# Tuning a minibinder against RimP, step by step

RimP is a bacterial ribosome maturation factor that helps assemble the small ribosomal subunit. The site considered here takes in one face of a helix, nearby strands and loops, and the end of the target chain. The binder is a helical protein of 88 residues.

Target sequence: MAFKEKVKELLEQGLAEYPNLFLIDLNINDSNKIIITLDGDNGVQLQDCINISRSIDNNLDREEVDFALEVASAGVSLPLKLVRQYKKNIGRTLKIKTATQTIEALLLEVSDQDITVEWSSREPKKIGKGKETVVHNEKIAYAAIQEAIVIIIF

Starting binder sequence: DDDDDDKIIDELFDMLDKLDDSFNLDTAEELFLKLLHRAGGDIKRVEYIFRIVVDDYNDDDDDDDSEELEFFMKMFKRFLKKYKELRQ

Modelled complex:
Amino acid sequence: MAFKEKVKELLEQGLAEYPNLFLIDLNINDSNKIIITLDGDNGVQLQDCINISRSIDNNLDREEVDFALEVASAGVSLPLKLVRQYKKNIGRTLKIKTATQTIEALLLEVSDQDITVEWSSREPKKIGKGKETVVHNEKIAYAAIQEAIVIIIF
Amino acid sequence: DDDDDDKIIDELFDMLDKLDDSFNLDTAEELFLKLLHRAGGDIKRVEYIFRIVVDDYNDDDDDDDSEELEFFMKMFKRFLKKYKELRQ
């Protein structure tokens, strides 16, 4: 079994023991440096990274292959890719880029097909001078989202 | 500002004192971004303060705690690299 495929198999086996954890990215370069990025429904604990690291490291033979292994959390700043990631961020503010606009919106609901978000904008009044605050509440299909990132408010 | 640096130092020590196997790594990145915000976006200032805090912390630790600290150090260095690249 090729080294990269053995690493994938060990990772799959390790993750099966922790159903709340899931893979965001597996990168193995030409020097056999392995970088695993995880996310979790309830976040990623330090022990989660240690457990997955051991599941792989303990089952590879360093006398056969030189390798480096790093396991890390996706954190809060990577673009959201999976429905599970949107679900854990309900109640957070997202920066959402679509083909037509970029908005900063509160994430209210998450389904398998779309998200429901809410934001406000200052728009010219339809009658009279000045501007008014307009509240938008919209469903956005995942296919329309080019990028969504959690905004950390301090 | 020196008062903001002291607050960053205090928060880093508090986090390191609470570092254990159940530590939530998602909150670690949110803390990093909070520290960067307090530093006015000055990534080099955050890096400098981090080095001071880690040096002081290592003077007090046993070897048995090194696995958790090692993962934390690697993670924080990745944050530094990530946000240095985004500014370029």

Every structure and every change in binding below comes from a computer model's assessment of predicted interfaces, with nothing measured.

At the start, the binder's helix 2 runs past the target's loops at G43 to Q45 and G75 to S77 and reaches the terminal F154. Binder helix 4 lies against the target helix bearing L46, C49, I50 and R54. Each step applies one or more swaps to the running best, initially the starting design, and is compared with it. Swaps always name binder residues.

## 1. E29R+E68R

What happens when glutamates in helices 2 and 4 both become arginine?

Result: The pair ranks worse, so the starting design stays. Binder E29 lies against target G75 and V76 and hydrogen-bonds to the V76 backbone and to S77, while binder E68 rests on target L46. After the swaps, the model cannot place the binder reliably. Arginine reverses the charge and cannot accept hydrogen bonds as glutamate does, which may matter at 29, but either swap could be responsible.

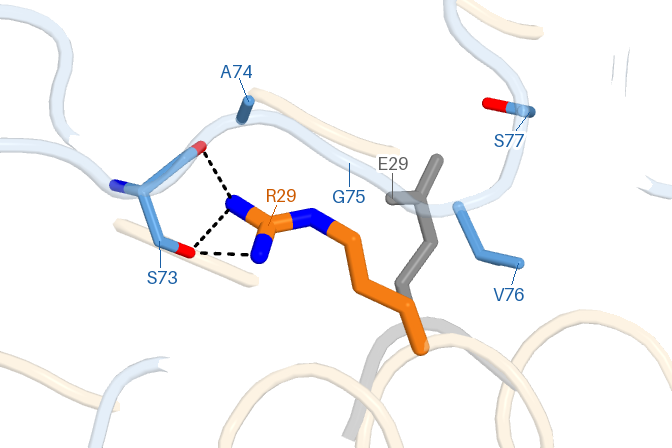
E29R beside target S73 to S77, with the old side chain in gray, the new one in orange and the target's residues in blue. The close-ups each come from a single predicted structure, whose polar contacts are dashed; some don't hold up in repeat predictions, and the text doesn't count them.

## 2. R38I

How does isoleucine compare with the arginine at 38, in helix 2?

Result: It is predicted to be tolerated, with no gain, and is not kept. Neither side chain touches the target consistently, which probably explains the indifference. Elsewhere, binder Y83 loses its hydrogen bond to target S77 at no evident cost.

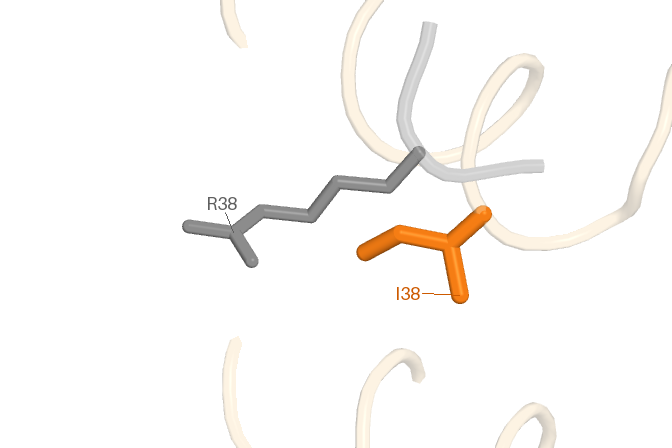
R38I, with no target residue near enough to be drawn.

## 3. D26I

What does replacing the aspartate at 26 in helix 2 with isoleucine do?

Result: Computed binding goes down sharply, and the swap is dropped. Binder D26 sits near target D39, a like charge, so removing it might look helpful. However, it also forms a salt bridge with target K88, hydrogen-bonds to S73 and packs against G43. Isoleucine can make neither polar interaction, and no dependable binding pose emerges. Those interactions seem to outweigh any repulsion from D39.

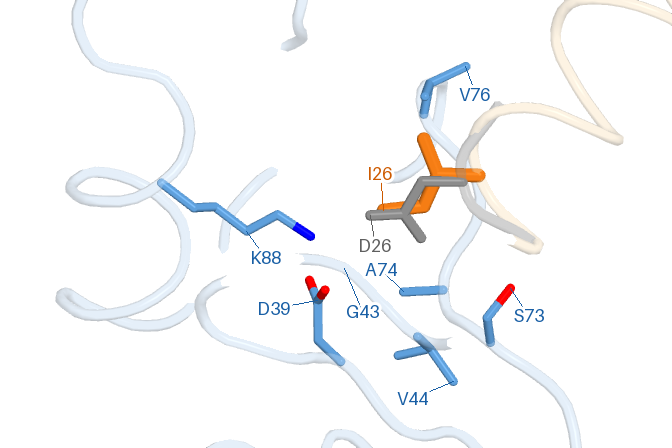
D26I among target D39, G43, V44, S73, A74, V76 and K88.

## 4. K74Q

Does the ranking move when a helix 4 lysine becomes glutamine?

Result: It holds roughly level, and the starting design remains the running best. Binder K74 has no regular partner on the target, and Q74 only grazes target E70. A positive charge here appears dispensable.

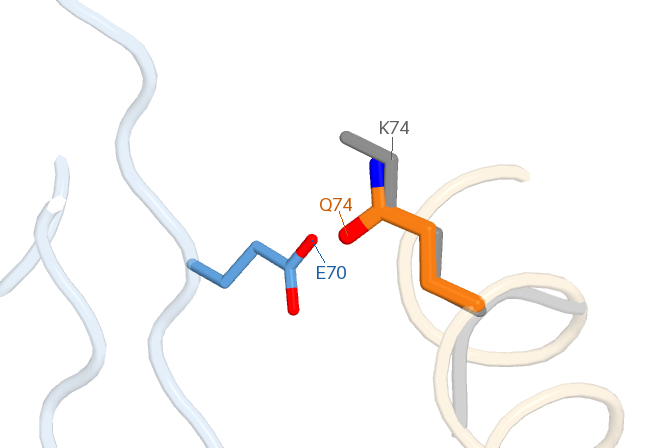
K74Q next to target E70.

## 5. E29L+K34L

How does helix 2 fare with leucine at both 29 and 34?

Result: This pair is predicted to be severely damaging and is set aside. Leucine cannot reproduce the hydrogen bonds from binder E29 to target V76 and S77. It also replaces binder K34, which leans on target F154. The new complex is too uncertain for its contacts to be read. As in step 1, suspicion falls on position 29, but again a second swap clouds the case.

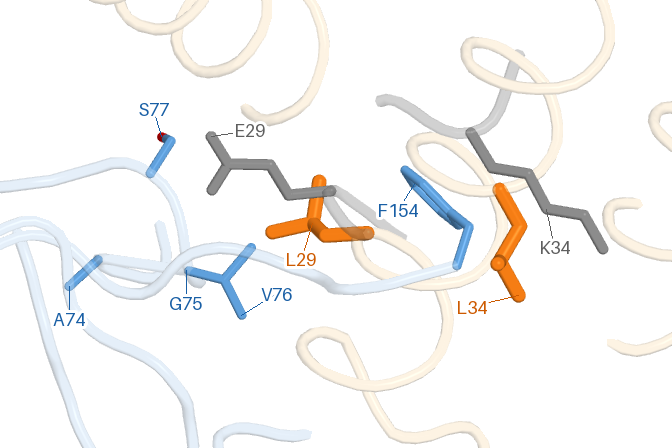
E29L+K34L with target A74 to S77 and F154.

## 6. E67Q

What follows from turning the glutamate at 67, in helix 4, into its amide?

Result: Computed binding is essentially unchanged, and the swap is not adopted. Binder E67 touches target I50 and forms a salt bridge with R54, whereas Q67 keeps no lasting contact. The salt bridge therefore seems to add little, as is common for charge pairs exposed to water.

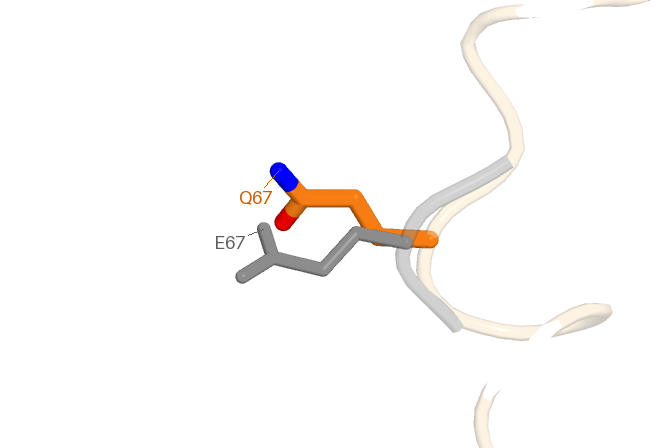
E67Q, with the old binder overlaid on the new pose and no target residue close enough to draw.

## 7. L19I

Does the branching of the side chain at 19, in helix 1, make a difference?

Result: The swap is predicted to be neutral, leaving the running best as it is. Leucine and isoleucine are hydrophobic and equal in size, and each merely brushes target L46.

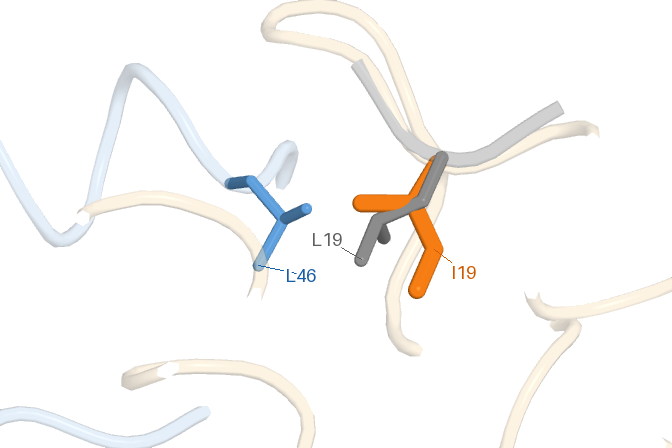
L19I near target L46.

## 8. D21T+L25N+Y83S

What is the effect of changing helices 1, 2 and 4 together?

Result: The combination ranks worse and is discarded. Binder L25 nestles among target V44, Q45, L46, C49 and S73, and its backbone hydrogen-bonds to that of V44. Binder D21 packs on target Q47 and shares a backbone hydrogen bond with it, while binder Y83 bonds to target S77. The variant has no trustworthy pose. Putting polar asparagine into the largely hydrophobic niche of L25 is a plausible cause, though it is not tested alone.

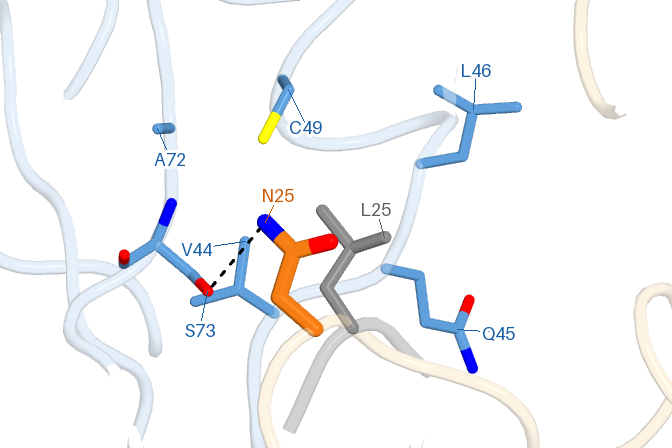
L25N with target V44, Q45, L46, C49, A72 and S73.

## 9. F23M+K74Q+K82R

How does a methionine in the loop before helix 2 combine with glutamine and arginine in helix 4?

Result: Computed binding goes up, and all three swaps enter the running best. Binder M23 keeps the backbone hydrogen bond that F23 makes with target L46, and Q74 again just grazes target E70. The clearest change is at 82, where lysine hydrogen-bonds to target S77 but arginine bonds to the backbone of S73 and A74, still resting on L78. Elsewhere, binder D26 gains contact with target G75, and binder Y83 lets go of target S77.

Arginine's broad guanidinium group suits a run of backbone carbonyls, so K82R is a reasonable explanation. K74Q is neutral alone in step 4, but no variant separates the effects of F23M and K82R.

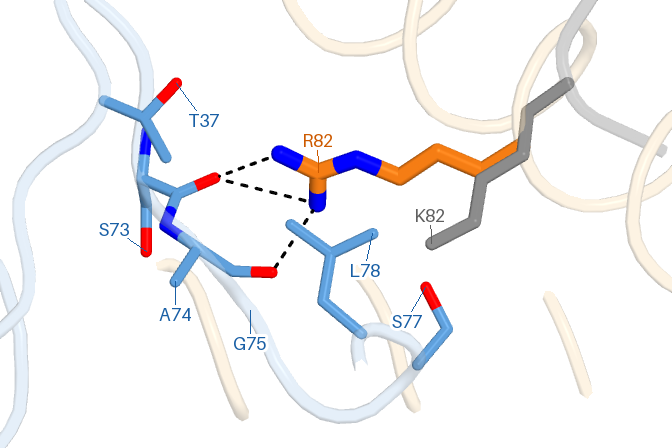
K82R with target T37, S73, A74, G75, S77 and L78.

## 10. K34W

What does tryptophan do in place of the lysine at 34, in helix 2?

Result: It is predicted to be damaging and is not carried forward. Both side chains pack against target F154, so the local contact does not explain the decline. Farther off, binder D21 parts from target Q47 and binder D26 from target G75, while binder N24 gains a hydrogen bond to the backbone of target N42. The bulky ring may shift how the binder sits.

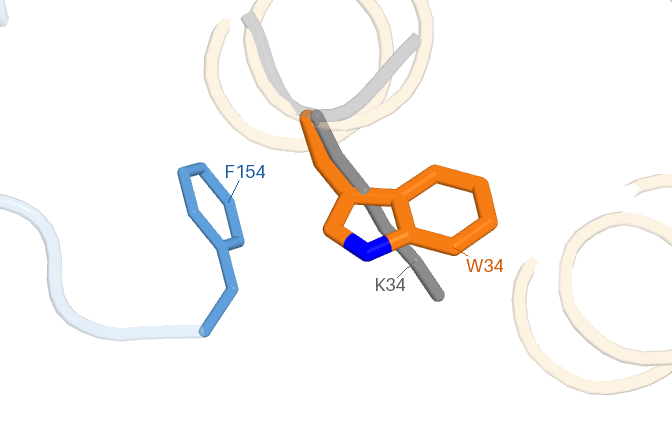
K34W beside target F154.

## 11. E67I

How does a hydrophobic side chain fare at 67?

Result: The design ranks about the same, so E67 stays. Isoleucine trades the salt bridge with target R54 for packing against I50, and binder Q74 settles onto target E70. Together with step 6, this suggests that position 67 accepts charged, polar and hydrophobic residues alike.

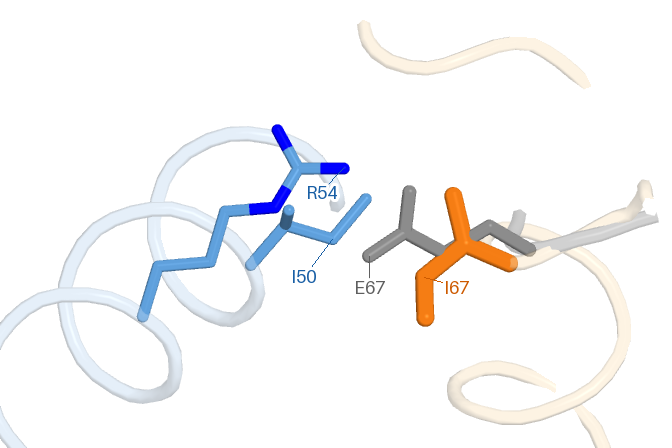
E67I with target I50 and R54.

## 12. S22L+L33Y+F71N

What comes of leucine in the loop, tyrosine in helix 2 and asparagine in helix 4?

Result: Computed binding goes down, and none of the swaps is kept. Binder F71 covers target C49, I50 and S53, while the smaller, polar N71 reaches only L46. Binder L33 touches target I152 and F154; Y33 keeps I152, leaves F154, packs on V76 and S77, and hydrogen-bonds to S77. Binder L22 loses serine's faint contact with target Q45. The distant changes seen in step 10 also recur. Uncovering the target helix may be the main cost, although the swaps cannot be disentangled.

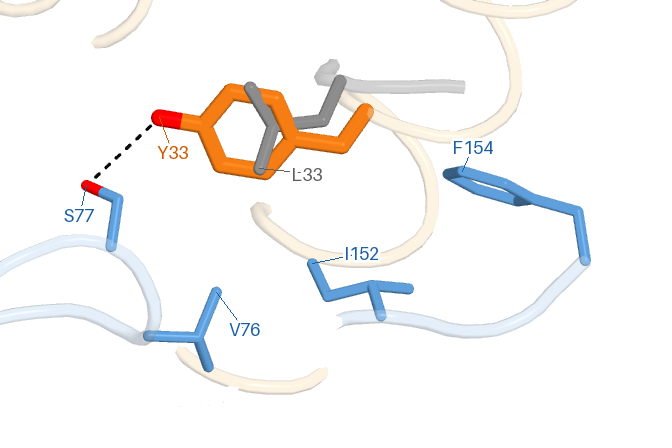
L33Y with target V76, S77, I152 and F154.

## 13. E29N+F71M+F72V

How does asparagine at 29 fare alongside methionine and valine in helix 4?

Result: The set is predicted to be tolerated but brings no advantage, so the running best stands. Binder N29 gives up glutamate's hydrogen bonds to target V76 and S77, bonds to S73 instead, and stays against G75. Binder M71 covers target L46, C49 and I50, and V72, like F72, only skims L46. Binder D26 shifts from target G75 and V76 toward G43 and V44.

In this combination at least, position 29 needs no negative charge and 71 needs no ring. Hydrogen bonding at the former and hydrophobic cover at the latter may be enough.

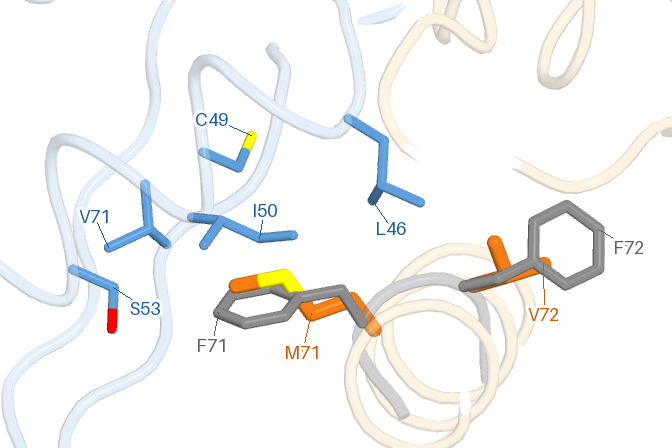
F71M+F72V with target L46, C49, I50, S53 and V71.

## 14. N24T

What happens when the loop asparagine just before helix 2 becomes threonine?

Result: This single swap ranks far better and makes the new running best. Binder N24 only brushes target N42, G43 and V44, whereas T24 packs against G43. Around it, the backbone of binder S22 hydrogen-bonds to target Q45, and binder F72 comes to rest on target L46. Binder D21 loses its hold on target Q47, and binder M23 its backbone bond to target L46.

Glycine has no side chain, so a compact neighbour can approach G43 closely. Threonine also commonly caps the start of a helix. Either property might help the loop settle into a better fit, despite the lost backbone bonds.

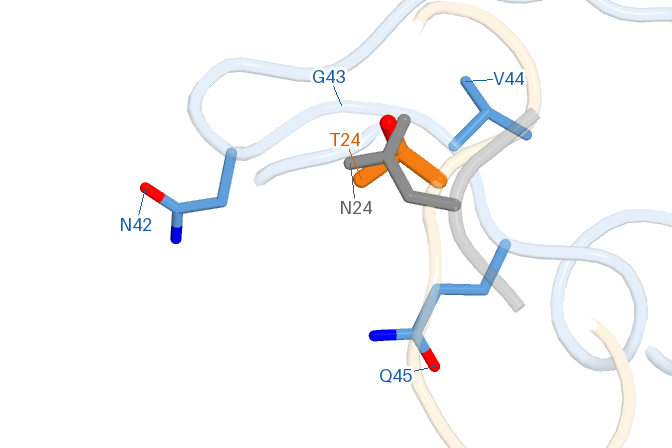
N24T beside target N42, G43, V44 and Q45.

## 15. S22G+F71W

What do glycine in the loop and tryptophan in helix 4 do together?

Result: The pair is predicted to be advantageous, and both swaps join the running best. Binder G22 preserves the hydrogen bond to target Q45, which uses the binder's backbone and needs no side chain. Binder W71 retains phenylalanine's contacts with target L46, C49, I50 and S53 and extends to target V71. Binder L25 also regains contact with target L46. The larger ring probably fills this hydrophobic surface more fully, though glycine's flexibility could contribute too.

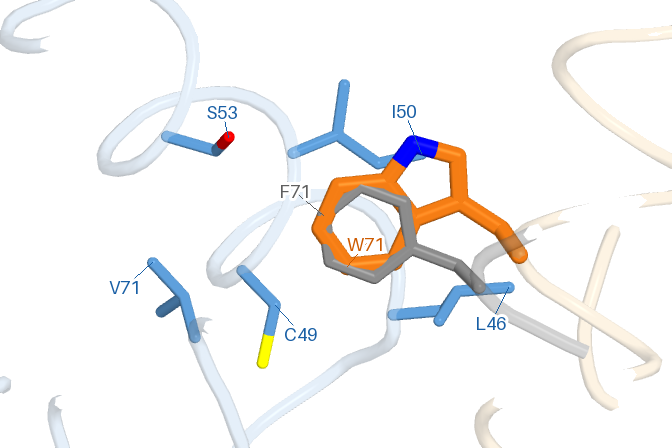
F71W against target L46, C49, I50, S53 and V71.

## 16. G22P+K34D

How does the design respond to proline in the loop and aspartate in helix 2?

Result: Computed binding goes down steeply, and both swaps are dropped. Binder P22 loses the hydrogen bond to target Q45, perhaps because proline lacks a backbone NH and restricts the loop's shape. Binder D34 packs on target F154, where K34 only skims I152 to F154, but may bring its negative charge near the chain's terminal carboxylate.

Elsewhere, binder W71, F72 and R82 lose contact with target C49, L46 and L78, respectively. New contacts with target V76 and S77 evidently do not compensate. Either swap could drive the decline.

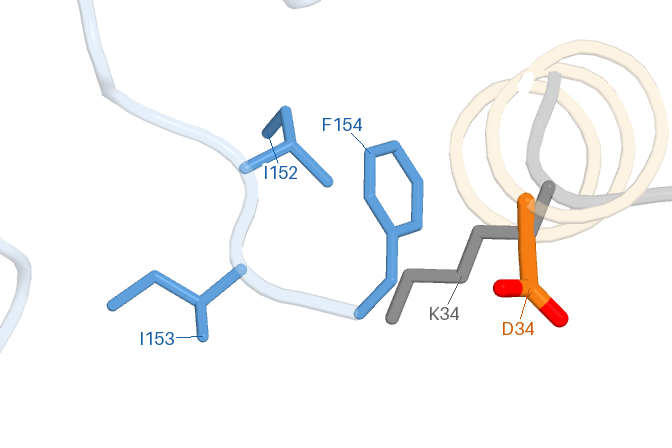
K34D with target I152, I153 and F154.

## 17. T24L+H37V+W71I

What is the effect of aliphatic side chains at 24, 37 and 71?

Result: The design ranks far worse, so the running best is unchanged. Binder L24 still meets target G43, and binder V37 still meets target F154, as histidine does. Binder I71 keeps target L46, C49 and I50 but no longer reaches S53 or V71. Binder Q74 and R78 gain contacts with target E70 and T37, respectively. Reduced cover of the helix and a poorer loop fit are both plausible causes, but the contacts alone hardly account for so large a drop.

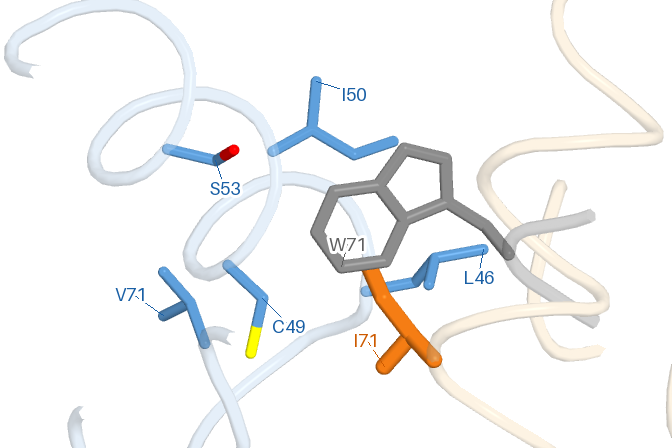
W71I with target L46, C49, I50, S53 and V71.

## The best design

The design from step 15 is the overall best. It carries S22G+F23M+N24T+F71W+K74Q+K82R, ranks far better than the start, and has a confidently predicted interface.

Final binder sequence: DDDDDDKIIDELFDMLDKLDDGMTLDTAEELFLKLLHRAGGDIKRVEYIFRIVVDDYNDDDDDDDSEELEWFMQMFKRFLKRYKELRQ

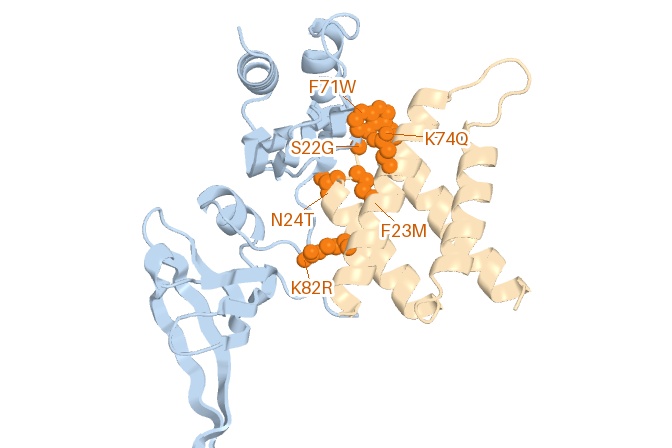
The whole final complex, with the target in pale blue, the binder in pale orange and the side chains that differ from the start as orange spheres.

## What RimP wants from a binder

The predictions favor a close fit along the target's G43 to Q45 loop. Threonine at binder position 24 has the clearest individual support. Next to it, the best design uses the backbone of G22 to bond with target Q45 and tucks hydrophobic L25 against target V44 to L46.

On the target helix, they favor a large hydrophobic side chain at binder 71, with tryptophan spanning target L46, C49, I50, S53 and V71. Around the target's S73 to L78 segment they favor polar partners: aspartate at binder 26, paired with target K88, a hydrogen-bond acceptor at 29, and probably arginine at 82. Binder E30 and R78 form salt bridges with target R92 and E70, and binder H37 rests on target F154, but their individual value is untested. Binder positions 19, 38, 67 and 74 accept the swaps tried.

The predictions argue directly against isoleucine at binder 26 and tryptophan at 34. With less certainty, because these swaps come in combinations, they also discourage proline at 22, leucine at 24, asparagine at 25, arginine or leucine at 29, aspartate at 34, and asparagine or isoleucine at 71.